Side-chain recognition in a minibinder designed against a Roadblock/LC7 protein

The target, from a Roadblock/LC7 domain-containing protein of Arachidicoccus: MGGSDNSNISWVNRQQPVRWVYDFELAGRDQKNDLLMLTSGVFQLLLHKGSLLLTEEGIILQNKAGQPEAQITFDQMATIFMGYDELYPARLTKNFGFFWAPIRITLTNHQQIYLIIYGSMGLIIRNKWWFEKLKQLLDTAR

The starting minibinder, of 74 residues: QVEVETPNGTRFIQEPQTPREERHDRGWAKLRRILRRRFPGMDDDELDELVDVAYFLLALALGEDELNDALEAA

Modelled complex:
């Protein structure tokens, strides 16, 4: 009956749509890039899009072709923050930031990555759910 | 800010919730209890996603304030 306690994340929630961006991609944005975004829609190129895969060791961010673009182990996650900051302010959302706040992971090498994680249908942002589930998993992880 | 440190040393930090976010969480929890009674054997993670979808669609149809008025009255 007892066995392993892996019931915290079902198979339904182990792979979900995600968008991400690194701090250096946001900090490197300048006025010239902002003008290009107004004229060409280059804003989409500043945000990576694909699937978040939960593994026993951490998370994998896969692109639309299913290729891993980032692999982040739980040991590399120094801080997990949910909220807005100067690089990702609430003004980037048109709906007052309600449930749009990104998850910001600060890695042990000090690099930061911002995540927007969606539910299985790709419609509803589930960042709060994932913030709490990661906390729960790391509370029991070994 | 609310901060929790897990045993492996990872720090979880969250901005304080606004009153609107707090009301949302209470309504969400109430809707979850209602839906749990309808689907008593459903997996917890699956139920959570169902509640997310149901809350979203109801808030879209009624307005979030009206939805929470109804949930508080139930």
């Amino acid at each position: 009956m007892g066995g392993s306690d892996n019931s915290n994340i079902s198979w339904v929630n182990r792979q979900q749509p995600v968008r991400w961006v690194y701090d250096f991609e946001l900090a490197g944005r300048d006025q010239k890039n902002d003008l290009l975004m107004l004229t060409s829609g280059v804003f989409q190129l500043l945000l990576h899009k694909g699937s978040l895969l939960l593994t026993e060791e951490g998370i994998i961010l896969q692109n639309k072709a299913g290729q891993p673009e980032a692999q982040i182990t739980f040991d590399q996650m120094a801080t997990i923050f949910m909220g807005y900051d100067e690089l990702y302010p609430a003004r980037l959302t048109k709906n007052f930031g309600f449930f749009w706040a990104p998850i910001r992971i600060t890695l042990t090498n000090h690099q930061q990555i911002y995540l927007i994680i969606y539910g299985s249908m790709g419609l509803i942002i589930r960042n709060k759910w994932w913030f709490e589930k990661l906390k729960q998993l790391l509370d029991t992880a070994r | 800010q609310v901060e929790v440190e897990t045993p492996n040393g990872t720090r979880f930090i969250q901005e304080p919730q606004t009153p609107r976010e707090e009301r949302h969480d209470r309504g969400w929890a109430k809707l979850r209890r209602i839906l749990r009674r309808r689907f008593p054997g459903m997996d917890d993670d699956e139920l959570d996603e169902l509640v997310d979808v149901a809350y979203f669609l109801l808030a879209l149809a009624l307005g979030e304030d009206e939805l929470n008025d109804a949930l508080e009255a139930a």

The site has two main parts. The binder's second strand pairs with the target backbone from Ala78 to Met82, beside a hydrophobic patch formed by target Ile80, Phe131, Leu134 and Leu138. The binder's second helix faces target Ser120, Ile124, Arg126, Trp129 and Lys133, while its first helix reaches target Lys128.

None of these binders has been made or assayed; structures and binding effects alike are computed. Each variant is built from, and compared with, the best design so far, called the current lead.

The first variant changes binder Ile13 to His and Glu49 to Leu. Ile13, on the pairing strand, rests against target Thr79 and Phe81; Glu49, in the second helix, hydrogen-bonds to target Ser120 and forms a salt bridge with Arg126. The pair is predicted to be severely damaging. His13 preserves the strand pairing, but Leu49 trades its polar contacts for packing against target Met121. Losing the carboxylate is a plausible cause, although the substitutions are not separated.

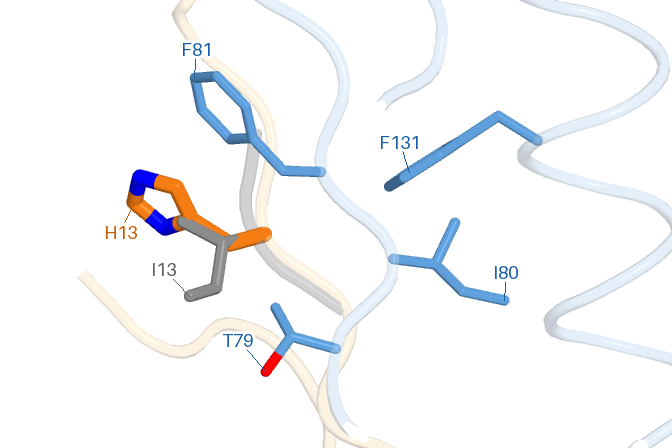
Binder Ile13 to His near target Thr79, Ile80 and Phe81, with the old side chain gray, the new one orange and target residues blue. These views use one predicted model apiece and draw its polar contacts as dashes; the text follows the consensus of the predictions, so the two can differ.

Binder Glu15 to Asp shortens a loop residue just past the pairing strand, where it touches target Phe81 and Gly83 and bonds to the backbone of Met82 and Tyr84. The substitution is predicted to boost binding and is carried forward. Asp15 keeps all but the Gly83 contact. No new interaction explains the gain; perhaps the shorter side chain gives up less freedom on binding.

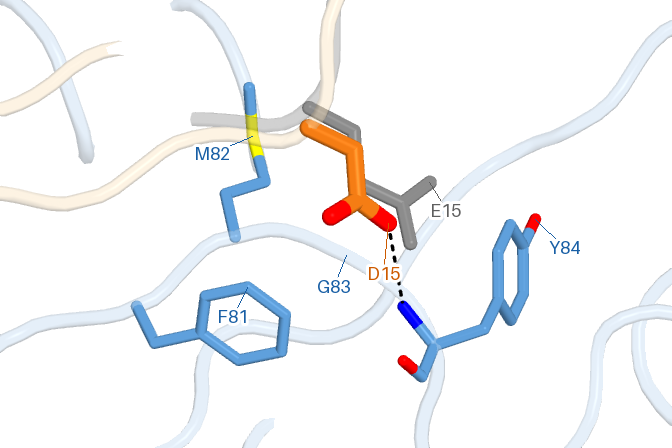
Binder Glu15 to Asp beside target Phe81, Met82, Gly83 and Tyr84.

Binder Glu64 to Asn removes a charge from the third helix, at a position with no persistent target contact in the current lead. By the model, this variant is less likely to bind. Asn64 only grazes target Phe96 and Phe98, while binder Asp45 loses target Trp129 and Lys133, and binder Asp48 loses its hydrogen bond to Trp129. The cost therefore seems indirect.

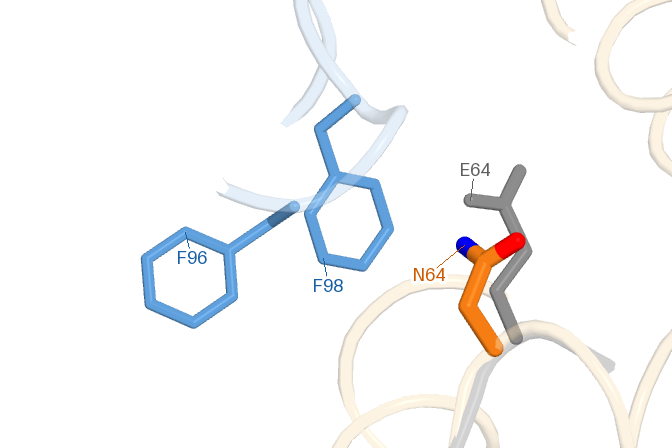
Binder Glu64 to Asn near target Phe96 and Phe98, with the old binder superposed on the new pose.

Binder Gln1 to Lys and Glu49 to Arg add positive charge at the terminus, which brushes target Phe81, and at the position engaging target Ser120 and Arg126. Together they are predicted to diminish binding. Lys1 remains peripheral, whereas Arg49 abandons both partners for target Met121, probably because a cation cannot replace an acid beside Arg126.

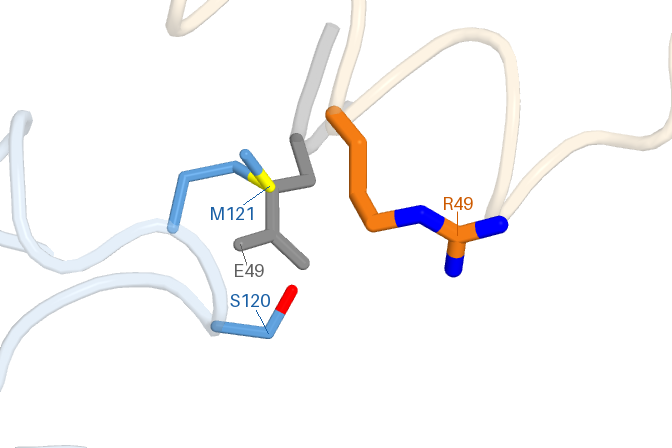
Binder Glu49 to Arg near target Ser120 and Met121, with the old binder superposed on the new pose.

The next variant takes binder Phe12 to Trp and Asp48 to Glu. Phe12 projects from the pairing strand among target Ile80, Phe131, Leu134, Lys135 and Leu138; Asp48 lies against target Trp129 and hydrogen-bonds to it. Binding is predicted to diminish sharply, and the binder can no longer be placed reliably. An indole may be too large for the patch, but no dependable contacts are available to show this.

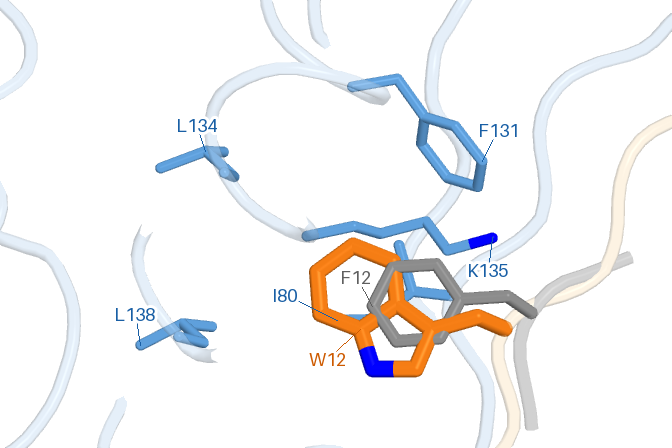
Binder Phe12 to Trp among target Ile80, Phe131, Leu134 and Leu138.

Binder Asp45 to Glu and Asp48 to Ser alter neighbors on the second helix that both touch target Trp129, with Asp45 also pairing with target Lys133. The model makes this variant far less likely to bind. Glu45 still meets Trp129 but turns its charge toward target Arg126, and Ser48 makes no lasting contact. The original aspartates appear well matched in reach to this surface.

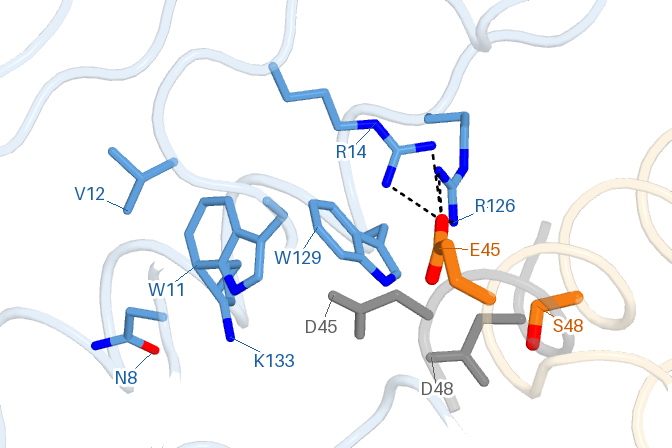
Binder Asp45 to Glu and Asp48 to Ser near target Arg126, Trp129 and Lys133.

On the pairing strand, binder Gly9 to Trp accompanies Phe12 to Glu. Gly9 skims target Ala78, and Phe12 occupies the hydrophobic patch. The predicted damage is large, and no trustworthy bound arrangement emerges. Burying a carboxylate among nonpolar side chains should be costly, though replacing a flexible glycine with a bulky ring may contribute.

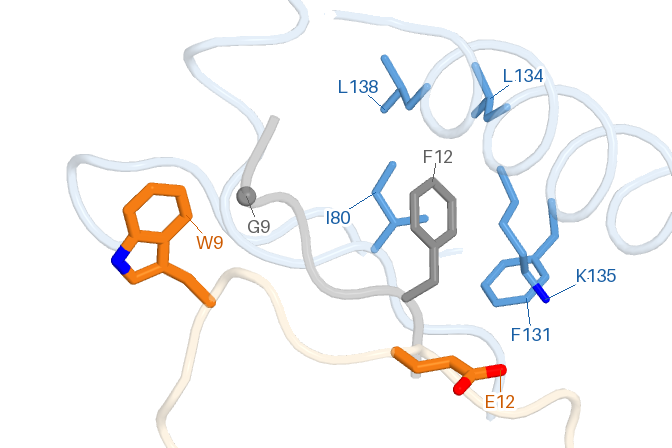
Binder Phe12 to Glu and Gly9 to Trp, superposed on the earlier pose, with target Ile80, Phe131 and Leu138.

Binder Asn8 to His changes a loop residue in light contact with target Phe74 and Leu138, while Asp52 to Gln changes a helical residue that touches target Ile124 and pairs with Arg126. The combination is predicted to diminish binding greatly. His8 packs more closely and hydrogen-bonds to target Asp75, but Gln52 loses the salt bridge, and binder Asp45 leaves target Trp129 and Lys133 for Arg126. The disturbed charge network seems to outweigh the loop's gains.

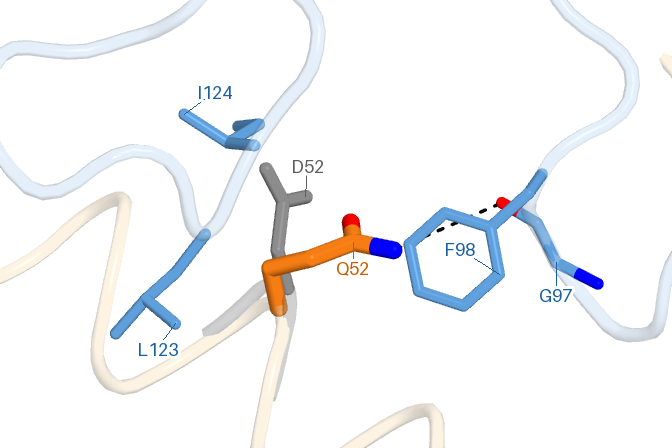
Binder Asp52 to Gln near target Phe98 and Ile124, with the old binder superposed on the new pose.

Binder Gln17 to Glu places an acid on a loop that lightly touches target Lys128. It is predicted to be tolerated, with essentially no change, and is not retained. Glu17 does form a salt bridge with Lys128, but the attraction may only repay the cost of taking the charges out of water.

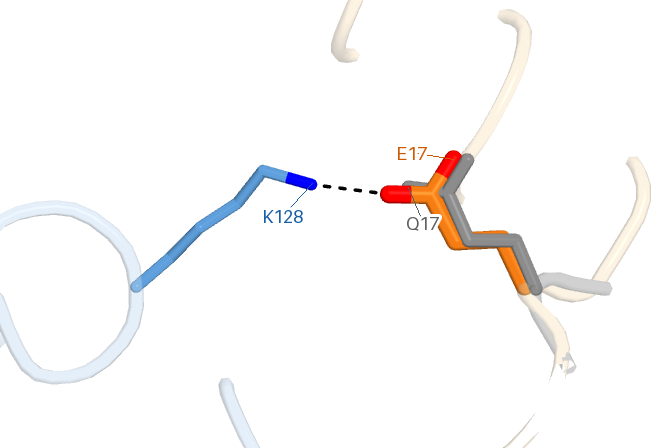
Binder Gln17 to Glu beside target Lys128.

Binder Gln1 to Met, at the fringe of target Phe81, is combined with Asp45 to Gln, which neutralizes the partner of target Trp129 and Lys133. The result is predicted to be strongly damaging. Met1 stays marginal, Gln45 turns to target Trp11 and Arg14, and binder Asp48 no longer lies against Trp129. The contacts point to position 45 as the likelier cause.

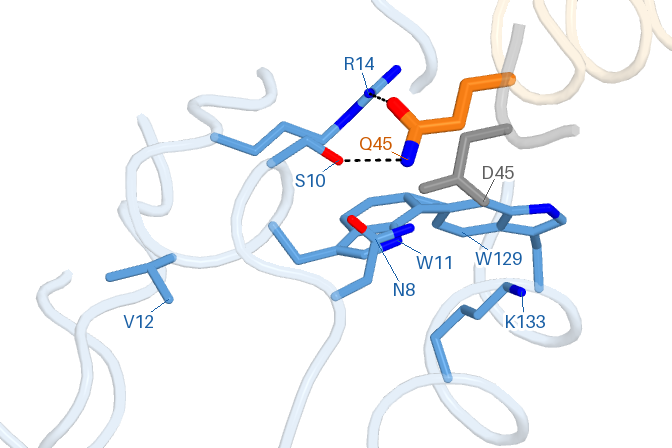
Binder Asp45 to Gln near target Trp11, Arg14, Trp129 and Lys133.

Binder Phe12 to Trp, in the hydrophobic patch, is now paired with Glu46 to Met, at a helical position that just reaches target Trp11. This variant is much less likely to bind, by the model, and its placement is uncertain. The same result with different companion substitutions casts suspicion on the larger ring, although it is not tried alone.

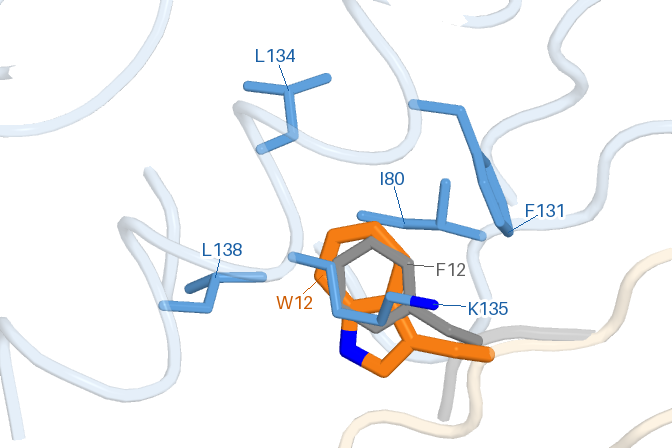
Binder Phe12 to Trp with target Ile80, Phe131, Lys135 and Leu138.

Binder Ile13 to Ser and Val53 to Glu replace nonpolar side chains, the first lying on target Thr79 and Phe81, the second only brushing target Ile124. The pair is predicted to be advantageous, and both enter the current lead. Ser13 loses the packing but keeps the backbone bonds to target Ile80 and Met82, while Glu53 makes only glancing contact with target Met121 and Ile124. Binder Arg11 now rests on Thr79, and binder Phe56 on target Phe98. The isoleucine appears dispensable, but these contacts do not clearly explain the gain.

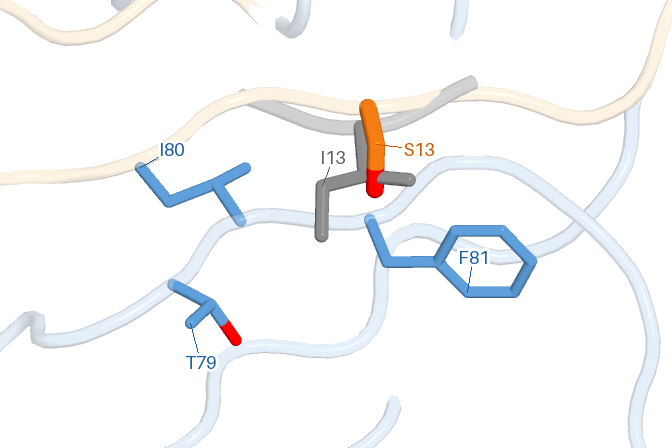
Binder Ile13 to Ser beside target Thr79, Ile80 and Phe81.

Binder Asp15 to Tyr and Asp45 to Tyr put aromatic rings in place of the acids that meet the target's Tyr84 backbone and Lys133, respectively. Binding is predicted to diminish. Both rings find surfaces, Tyr15 on target Met82, Gly83 and Ala101, and Tyr45 on target Trp11, Arg14 and Trp129. Both original polar links disappear, however, as does the bridge from binder Glu49 to target Arg126, and the added packing apparently cannot compensate.

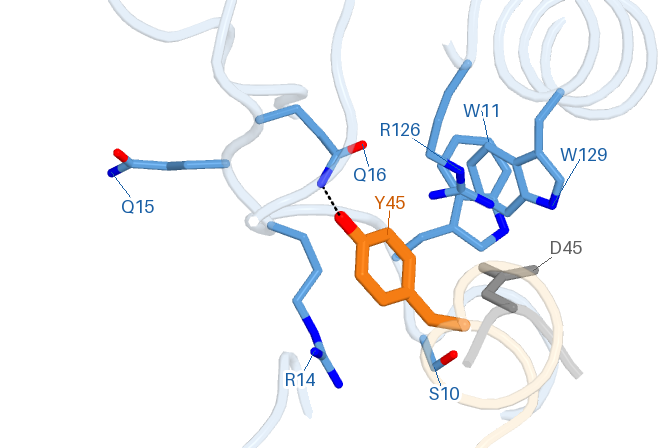
Binder Asp45 to Tyr among target Trp11, Arg14, Gln16 and Trp129.

Binder Glu21 to Met alters a first-helix residue lying against target Trp100, and Glu49 to Asn offers target Ser120 and Arg126 a shorter, neutral partner. The model predicts heavy damage. Met21 loses regular contact with the target, and Asn49 touches Arg126 without the salt bridge or the bonds to Ser120. Polarity alone seems insufficient at position 49.

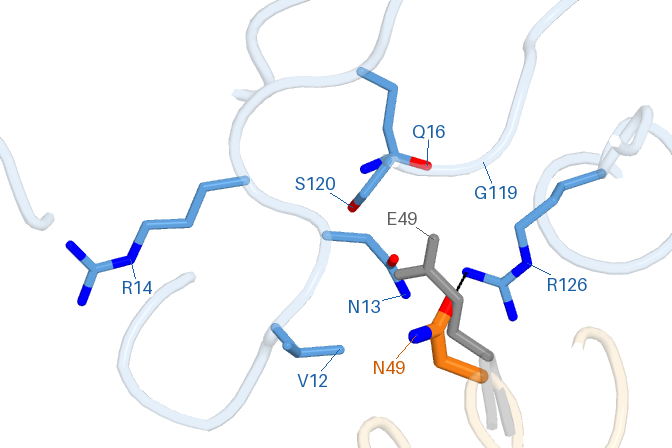
Binder Glu49 to Asn near target Gln16, Ser120 and Arg126.

Binder Asp52 to Glu adds a methylene to the acid that meets target Ile124 and Arg126. This single substitution is predicted to be damaging. Glu52 hydrogen-bonds along the target backbone from Ser120 to Ile124 but gives up Arg126. Binder Asp25 also loses target Lys128, and binder Asp45 loses target Trp129 and Lys133. The longer side chain may secure its local fit by displacing the rest of the binder.

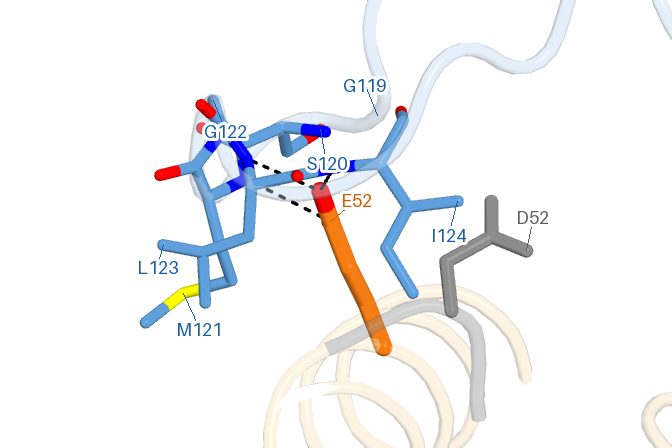
Binder Asp52 to Glu along target Gly119 to Ile124, with the old binder superposed on the new pose.

Binder Gln14 to Arg changes a strand residue resting on target Met82 and Phe131, and Glu46 to Asp shortens an acid with no consistent partner. By the model, the variant is more likely to bind, and it becomes the current lead. The new arginine preserves the packing, despite the nearby positive charge of target Lys128, which now pairs with binder Glu21. Asp46 forms a salt bridge with the target's own Arg14. The added ion pairs plausibly help, but neither substitution can be credited alone.

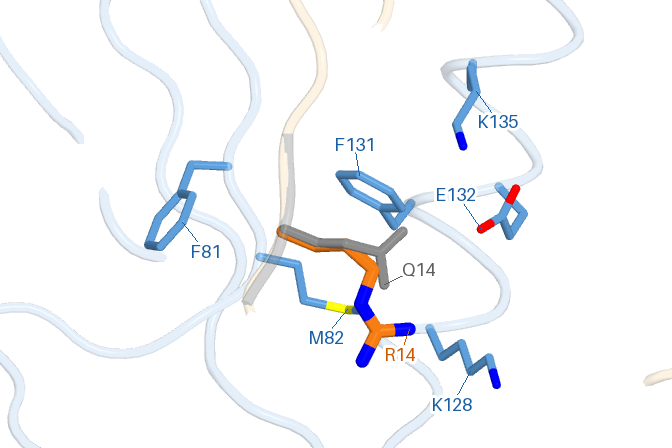
Binder Gln14 to Arg near target Met82, Lys128 and Phe131.

Binder Arg20 to Tyr comes with Glu49 to Lys. Arg20, in the first helix, bonds to the backbone of target Gly97, while Glu49 now engages target Gln16 as well as Ser120 and Arg126. Predicted binding diminishes steeply. Tyr20 keeps the backbone bond, but Lys49 merely lies against Arg126, and the salt bridges of binder Glu21 and Asp46 vanish. Charge reversal at position 49 is the likelier explanation.

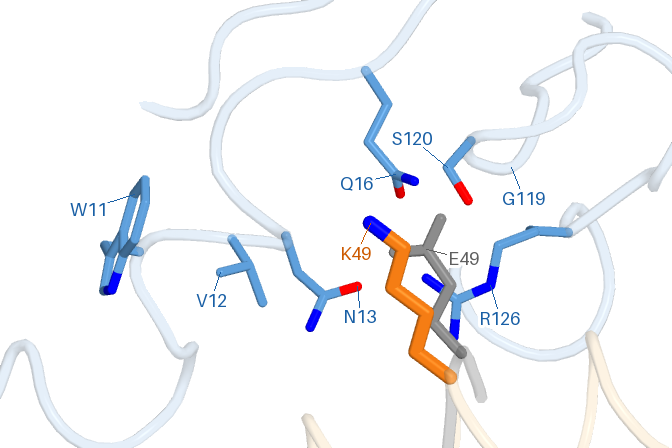
Binder Glu49 to Lys near target Gln16, Ser120 and Arg126.

Binder Phe12 to His puts a smaller, polar ring in the hydrophobic patch, and Arg20 to Met replaces the residue bonded to target Gly97. This variant is far less likely to bind, by the model, which settles on no convincing complex. Histidine probably cannot supply the nonpolar surface of phenylalanine, though Met20 may share the cost.

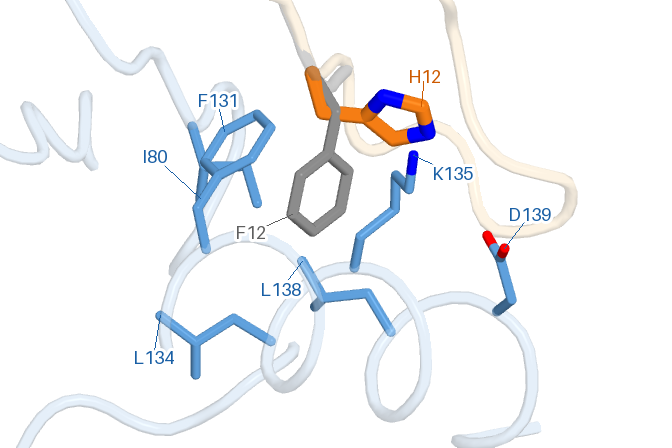
Binder Phe12 to His among target Ile80, Phe131, Leu134 and Leu138.

The best design overall carries Ile13 to Ser, Gln14 to Arg, Glu15 to Asp, Glu46 to Asp and Val53 to Glu. Its interface is modelled with confidence, and it is predicted to be far more likely to bind than the starting design.

Its sequence: QVEVETPNGTRFSRDPQTPREERHDRGWAKLRRILRRRFPGMDDDDLDELVDEAYFLLALALGEDELNDALEAA

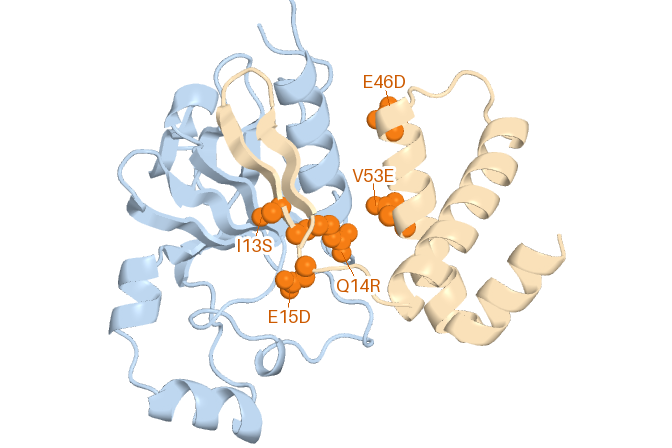
The final complex, with the target pale blue, the binder pale orange and side chains that differ from the start as orange spheres.

The predictions favor a binder that pairs a strand with target Ala78 to Met82 and sets Phe12 into the adjoining hydrophobic patch. Every variant with a larger, polar or charged residue there loses a reliable placement, though each carries another substitution. Position 13 appears to need chiefly its backbone, so serine suffices. Position 14 accepts a long side chain lying across target Met82 and Phe131, and position 15 favors aspartate over glutamate.

On the second helix, the predictions favor acids of particular lengths: binder Asp45 for target Lys133 and Trp129, Asp46 for target Arg14, Asp48 for target Trp129, Glu49 for target Ser120 and Arg126, and Asp52 for target Arg126. From the first helix, binder Glu21 and Asp25 meet target Lys128. The model disfavors neutralizing or reversing the charge at position 49 and lengthening or neutralizing the aspartates at 45, 48 and 52. Extra packing or hydrogen bonds are not expected to help when they come at the expense of this network.